Client: The target is the flagellar protein FlgP from Alteromonadales: MEPQDYPVLSAIGYAPIKAQRGATDSTKMLMAIKASKLDAYRELTEQVYGQKVDGSQTLSNFILSDERLSSSVQGVIRGARVIKSYPVGDDLYATELELDFKRVYDIYLSTARPKRVKDVHYY

The starting nanobody, numbered sequentially, is: DVQLVESGGGLVQPGGSLRLSCAASESISGINSLAWYRQGPGEQRELVAVIRNRRPTIYADSVKGRFTISRDNAKNMVYLLMSNLRPEDTAVYYCNRNPSTPWGQGTQVTVSS

A model of the two together, with the target as the first chain:
């Protein structure tokens, strides 16, 4: 029926601080925070799309052909929980994200699976 | 979980070179970022370098221009080429994808005359 337990996915993103644009150290820090979060989202998206949802098929197999699924999954990814957000040494900022894959799988079930006419009868 | 095992450390004179290796237990082609960290005696662990898919590598200022991080996805390896080594580079070096995941044993680098 469905997976026994869902993984809790974690991702980390990094951005340099000093190389950011800005007139002040505070502005550069704000830019680095944003950039590190975006970098973390990139990794998290790759992990989410690589998760198996139907036998050996990954979520990525279904995303290209279903814009509603794609949009909904991206909404969940954008809402991932920030575990930690912190400077690393003098020149880097890091953001760690966490996402319970059950939230994505529930969208897959409600968006992609029920619309198929062939297999729901014994599920 | 991907296990990462560090190797290639040793004793080297100031100005010398050393290449560290990080062997992964599984494919790393789907891992966006991989990094080297180091911890000197009595110090906190600090980030040294990060390699990322389709983004520029990042180096700590203290190693910029002297160290080069690289990865070989086909061999499931991450490397750190260290050049012009200084005594302050003495540390245990660790490879990890995320500071929240378990750390390996690390590999000791000692720079001493």
């Amino acid at each position: 029926m469905e997976p026994q337990d869902y993984p809790v996915l974690s991702a980390i993103g990094y951005a340099p601080i000093k190389a950011q644009r800005g007139a002040t150290d505070s502005t550069k820090m704000l830019m680095a925070i944003k950039a590190s979060k975006l970098d973390a989202y990139r990794e998290l998206t790759e992990q989410v799309y690589g998760q198996k949802v139907d036998g050996s098929q990954t979520l990525s197999n279904f995303i290209l052909s279903d814009e509603r699924l794609s949009s909904s999954v991206q909404g969940v990814i954008r809402g991932a929980r920030v575990i930690k957000s912190y400077p690393v040494g003098d020149d880097l900022y890091a953001t760690e994200l966490e996402l319970d894959f059950k939230r994505v799988y529930d969208i897959y079930l409600s968006t992609a699976r029920p619309k198929r006419v062939k297999d729901v009868h014994y599920y | 979980d991907v296990q990462l095992v560090e190797s290639g450390g040793g004793l080297v004179q100031p100005g010398g070179s050393l290449r560290l290796s990080c062997a992964a237990s599984e494919s790393i082609s789907g891992i966006n970022s991989l990094a080297w960290y180091r911890q000197g005696p009595g110090e906190q662990r600090e980030l040294v370098a990060v390699i990322r898919n389709r983004r520029p590598t990042i180096y700590a200022d203290s190693v910029k221009g002297r160290f080069t991080i690289s990865r070989d996805n086909a061999k499931n390896m991450v490397y750190l080429l260290m050049s012009n080594l200084r005594p302050e580079d003495t540390a245990v070096y660790y490879c990890n994808r995320n500071p929240s995941t378990p750390w390996g044993q690390g590999t000791q680098v000692t720079v001493s005359s």

Consultant: Every structure and binding outcome here is a computational prediction, not a measurement.

Client: Tell me what R55N, in the binder's CDR2, does to predicted affinity.

Consultant: Leaves it about unchanged, so the starting design remains the incumbent. The arginine only grazes target D39 and R42, whereas asparagine hydrogen-bonds to target E43. Neighbouring loops gain contacts, but binder L47 loses target V88, and the changes may cancel.

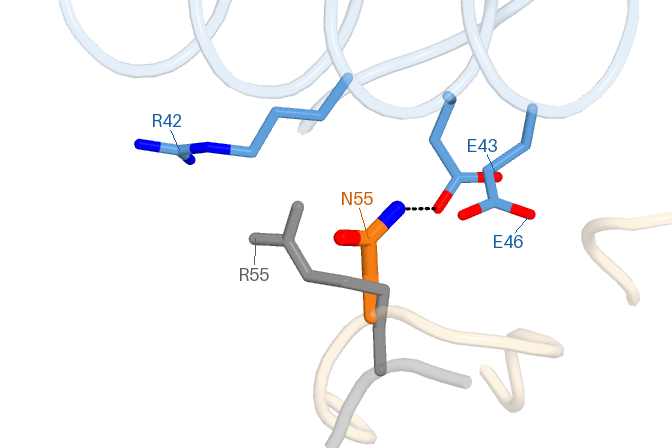
R55N near target R42, E43 and E46, with the old binder laid onto the new pose, the old side chain gray, the new one orange and target residues blue. The close-ups each come from a single predicted structure, whose polar contacts are dashed; the text goes by what most predictions agree on, which may be fewer bonds.

Client: Is V50I, also in CDR2, a predicted improvement or regression?

Consultant: Neither; it performs on par, and valine stays. Both side chains rest against target Y14, and the extra carbon finds no new partner.

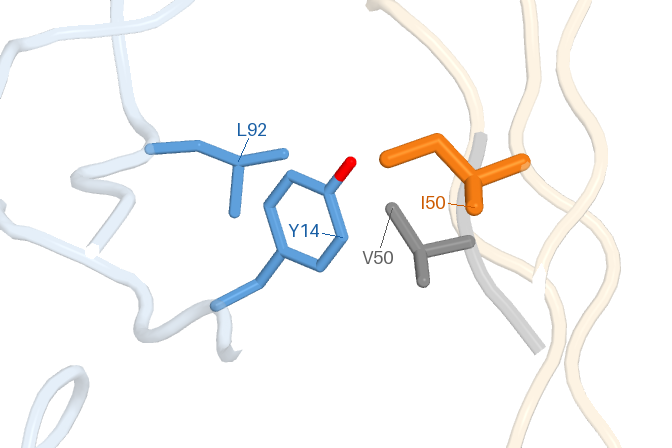
V50I with target Y14 and L92.

Client: Assume V50P is introduced. Is binding predicted to drop?

Consultant: No, it should stay about level, so the incumbent stands. Proline also lies against target Y14. Binder I58 loses target Y14 and L92, while binder R52 gains contact with target E43. Position 50 seems to tolerate several nonpolar shapes.

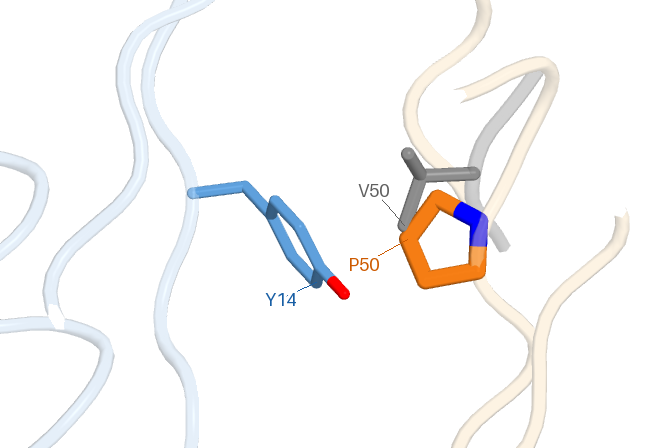
V50P with target Y14.

Client: Does S33Y, in CDR1, strengthen or weaken the modelled complex?

Consultant: Weakens it. The serine hydrogen-bonds to target E43, and the mutant has no reliable placement on the target. A bulky ring may not fit where the small hydroxyl sits.

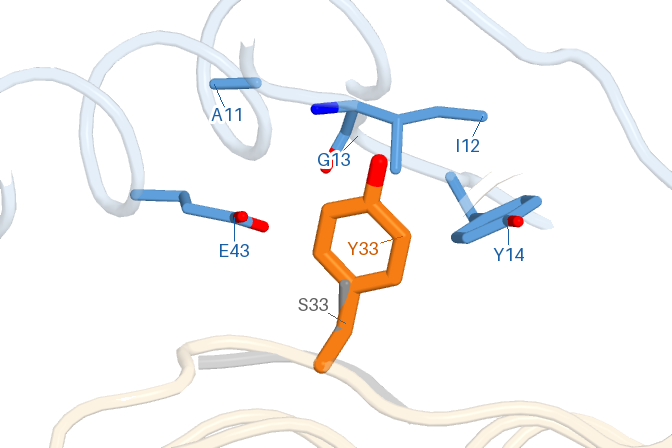
S33Y laid onto the earlier design's pose, near target A11, I12, G13, Y14 and E43.

Client: Is predicted binding lower or higher after T57P and I58V together in CDR2?

Consultant: Lower. Binder T57 has no steady target contact, but I58 packs against target Y14 and L92. The mutant's binding arrangement is uncertain. Proline might distort the backbone, or valine might be too short; the pair cannot tell us which.

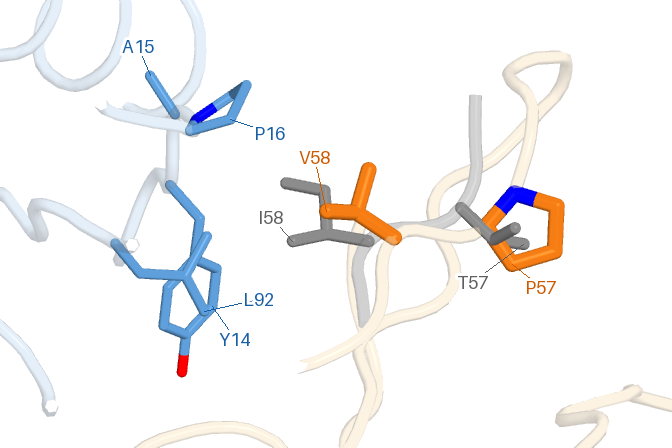
T57P and I58V laid onto the earlier design's pose, near target Y14, A15, P16 and L92.

Client: Tell me what R52M, in CDR2, does to computed affinity.

Consultant: Lowers it. The arginine forms a salt bridge with target D39. Methionine is long and flexible too, but uncharged, and no dependable pose emerges. That suggests the charge matters.

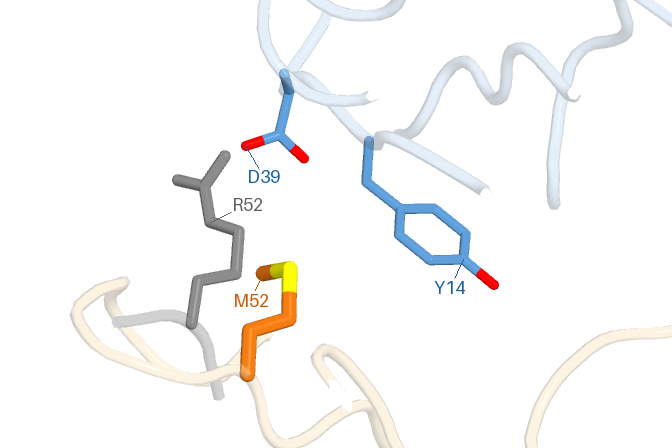
R52M with target Y14 and D39.

Client: Is N98Q, in CDR3, a predicted improvement or regression?

Consultant: A large improvement, and this mutant becomes the incumbent. Glutamine keeps asparagine's packing against target I12 and, being one carbon longer, reaches target Y14 with a hydrogen bond. The pose also shifts: binder R54 now meets target E46 and binder P99 meets target S10, while binder S100 gives up its hydrogen bond to target E96. The gain may reflect this reseating as well as the new bond.

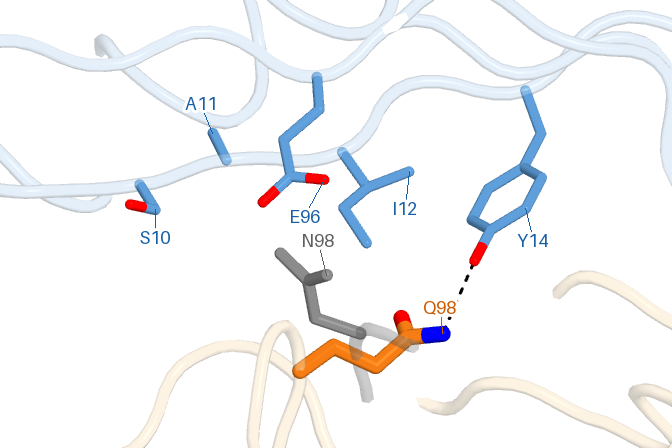
N98Q with target S10, A11, I12, Y14 and E96.

Client: Assume N32D is added in CDR1. Is binding predicted to drop?

Consultant: Yes, sharply. Asparagine now packs against target Q47, whereas aspartate hardly reaches it or target E43. A negative charge probably sits badly beside target E43 and E46. Binder R55 gains polar contacts, including a salt bridge to target E43, without rescuing the mutant.

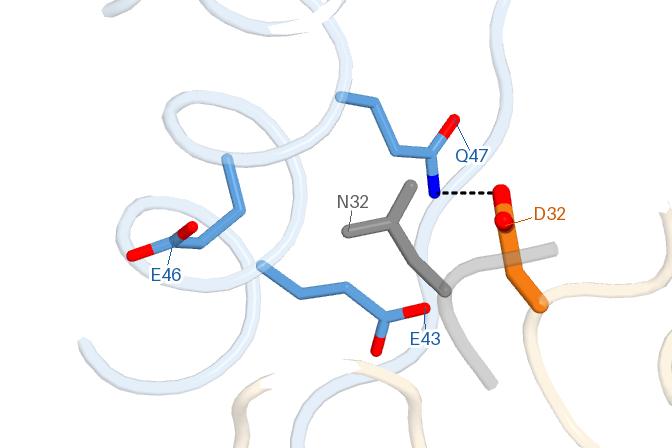
N32D with target E43, E46 and Q47.

Client: Does R52N strengthen or weaken the predicted complex?

Consultant: Weakens it greatly, leaving no trustworthy pose. Asparagine is polar, but short and neutral, so it cannot reproduce the salt bridge to target D39.

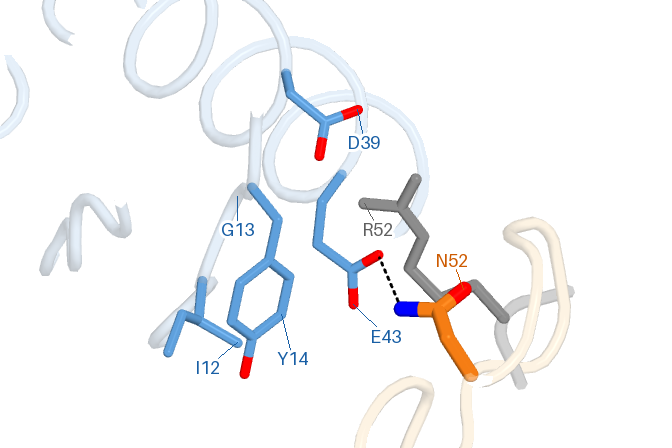
R52N with target I12, G13, Y14, D39 and E43.

Client: Is modelled binding lower or higher after P99T in CDR3?

Consultant: Lower. Proline sits against target S10, while threonine merely brushes target S10 and A11. Binder S33 gains a hydrogen bond to target E43, but binder R54 loses its packing and salt bridge with target E46. Proline's rigidity may help hold the binder in place.

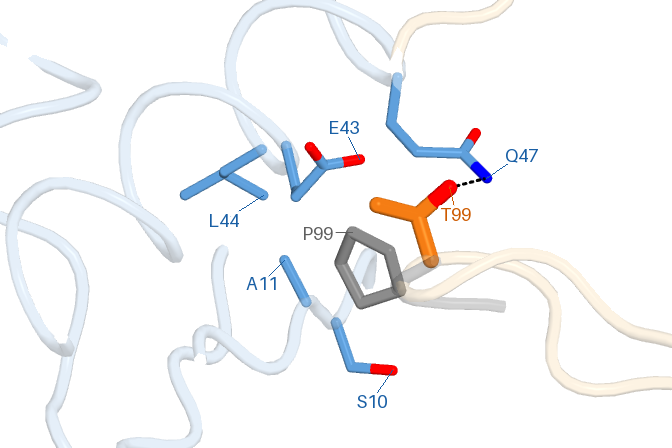
P99T near target S10, A11, E43, L44 and Q47, with the old binder laid onto the new pose.

Client: Tell me what N32Q and I58L together do to predicted affinity.

Consultant: They lower it a great deal. Binder residue 32 trades packing against target Q47 for glancing contact with target E43 and E46. Leucine at 58 keeps target Y14 but loses L92. Binder R54 also leaves target E46, although binder R55 gains a salt bridge to target E43. This mutant alone cannot divide the blame.

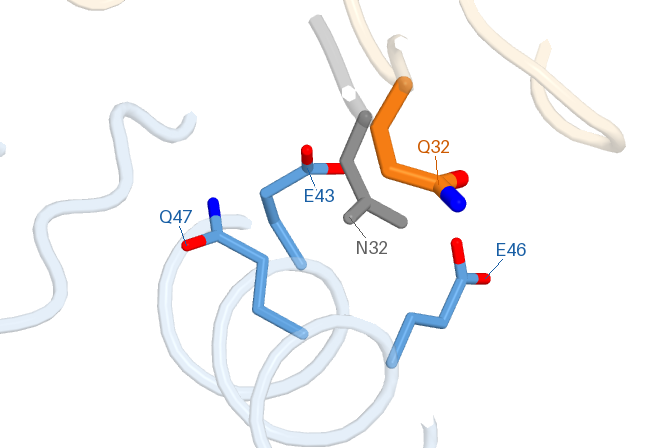
N32Q with target E43, E46 and Q47.

Client: Is R52Q a predicted improvement or regression?

Consultant: A large regression, again with no reliable pose. Glutamine reaches farther than asparagine but is still neutral. Methionine, asparagine and glutamine all fare badly here, which points to the charge pairing with target D39 as an anchor.

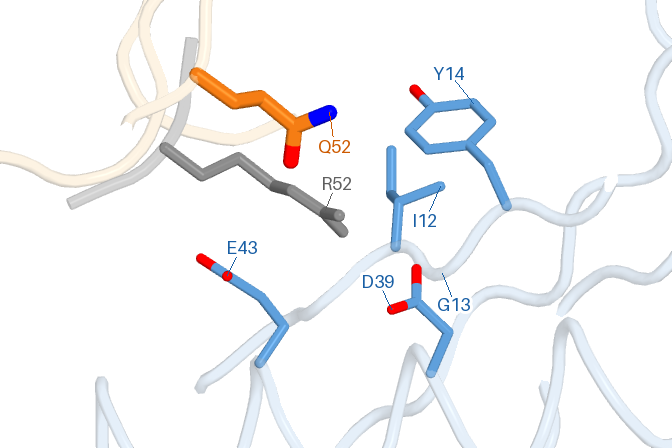
R52Q with target I12, G13, Y14, D39 and E43.

Client: Assume I58L is introduced alone. Is binding predicted to drop?

Consultant: Yes. Leucine again touches target Y14 without L92, and binder R54 loses its packing against target E46. Isoleucine's branching seems to suit this patch better. The drop is smaller than for the pair, suggesting that N32Q adds a cost of its own there.

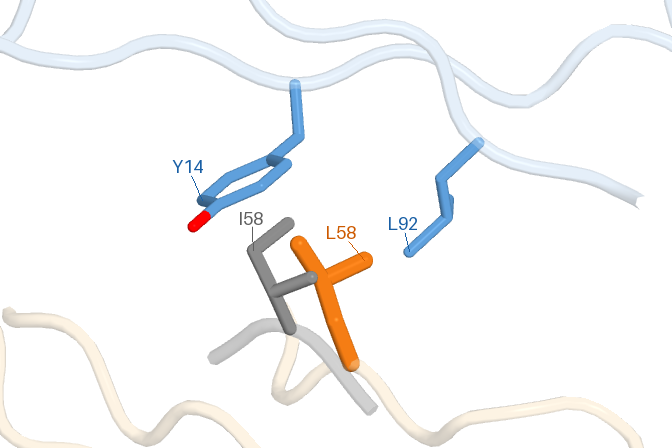
I58L with target Y14 and L92.

Client: Does V50D strengthen or weaken the computed complex?

Consultant: Weakens it severely. Aspartate replaces valine's packing against target Y14 with a hydrogen bond. Binder R54 loses packing against target E46, while binder R55 gains a bond to the backbone of target D39. Since isoleucine and proline are tolerated in the starting design, the likely problem is stripping water from a charge in a nonpolar spot.

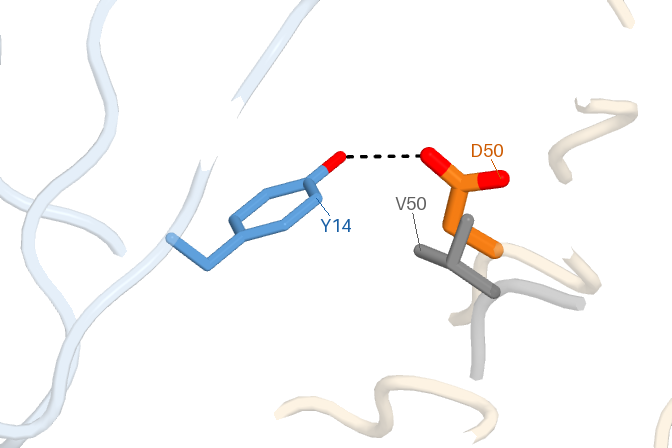
V50D with target Y14.

Client: Is predicted binding lower or higher after R55N, now alongside N98Q?

Consultant: Higher, and this becomes the incumbent. In the shifted pose, binder R55 forms a salt bridge with target D39 and packs against target R42 and E43, but that puts it near R42's own positive charge. Asparagine gives up the bridge, avoids the repulsion and hydrogen-bonds to target E43. The arginine is barely engaged in the starting pose, which may explain why the same substitution is neutral there.

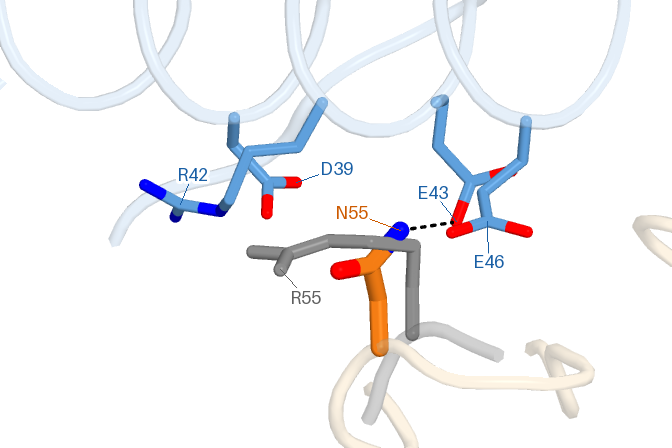
R55N with target D39, R42, E43 and E46.

Client: Tell me what N32Y in CDR1 and N53I in CDR2 do to predicted affinity.

Consultant: They raise it, and both are kept. Tyrosine extends position 32's packing from target Q47 to E46 as well, while neither residue at 53 steadily touches the target. Binder D61 also gains a backbone hydrogen bond to target D91. The ring's broader surface is a plausible cause, but neither substitution is tested alone.

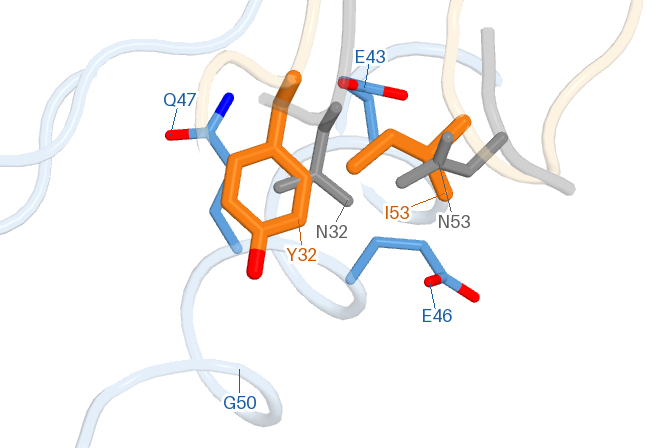
N32Y and N53I with target E43, E46, Q47 and G50.

Client: Which design is best overall?

Consultant: The one carrying N32Y, N53I, R55N and N98Q, predicted to bind far better than the start, with a confidently modelled interface: DVQLVESGGGLVQPGGSLRLSCAASESISGIYSLAWYRQGPGEQRELVAVIRIRNPTIYADSVKGRFTISRDNAKNMVYLLMSNLRPEDTAVYYCNRQPSTPWGQGTQVTVSS

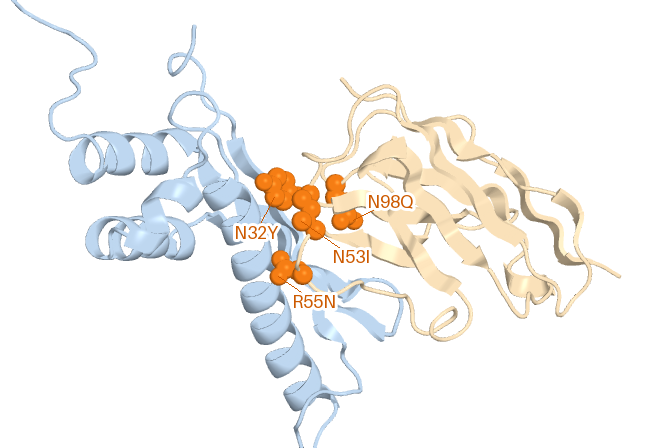
The whole final complex, with the target pale blue, the binder pale orange and side chains that differ from the start as orange spheres.

Client: What does this target want from a binder?

Consultant: On the target's strands, the predictions favor nonpolar packing around Y14, V88 and L92, supplied by binder L47, V50 and I58. They also favor glutamine at binder 98, reaching target I12 and Y14, and proline at 99 against target S10.

On the largely acidic helical face, they favor binder R52 paired with target D39, and neutral N55 bonding to target E43 beside R42. The best design also pairs binder R54 with target E46 and lays binder Y32 against target E46 and Q47. Binder D61 forms a salt bridge with target K18, though neither 54 nor 61 is varied.

The predictions argue against removing the charge at binder 52, placing aspartate at 32 or 50, or using tyrosine at 33, leucine at 58 or threonine at 99.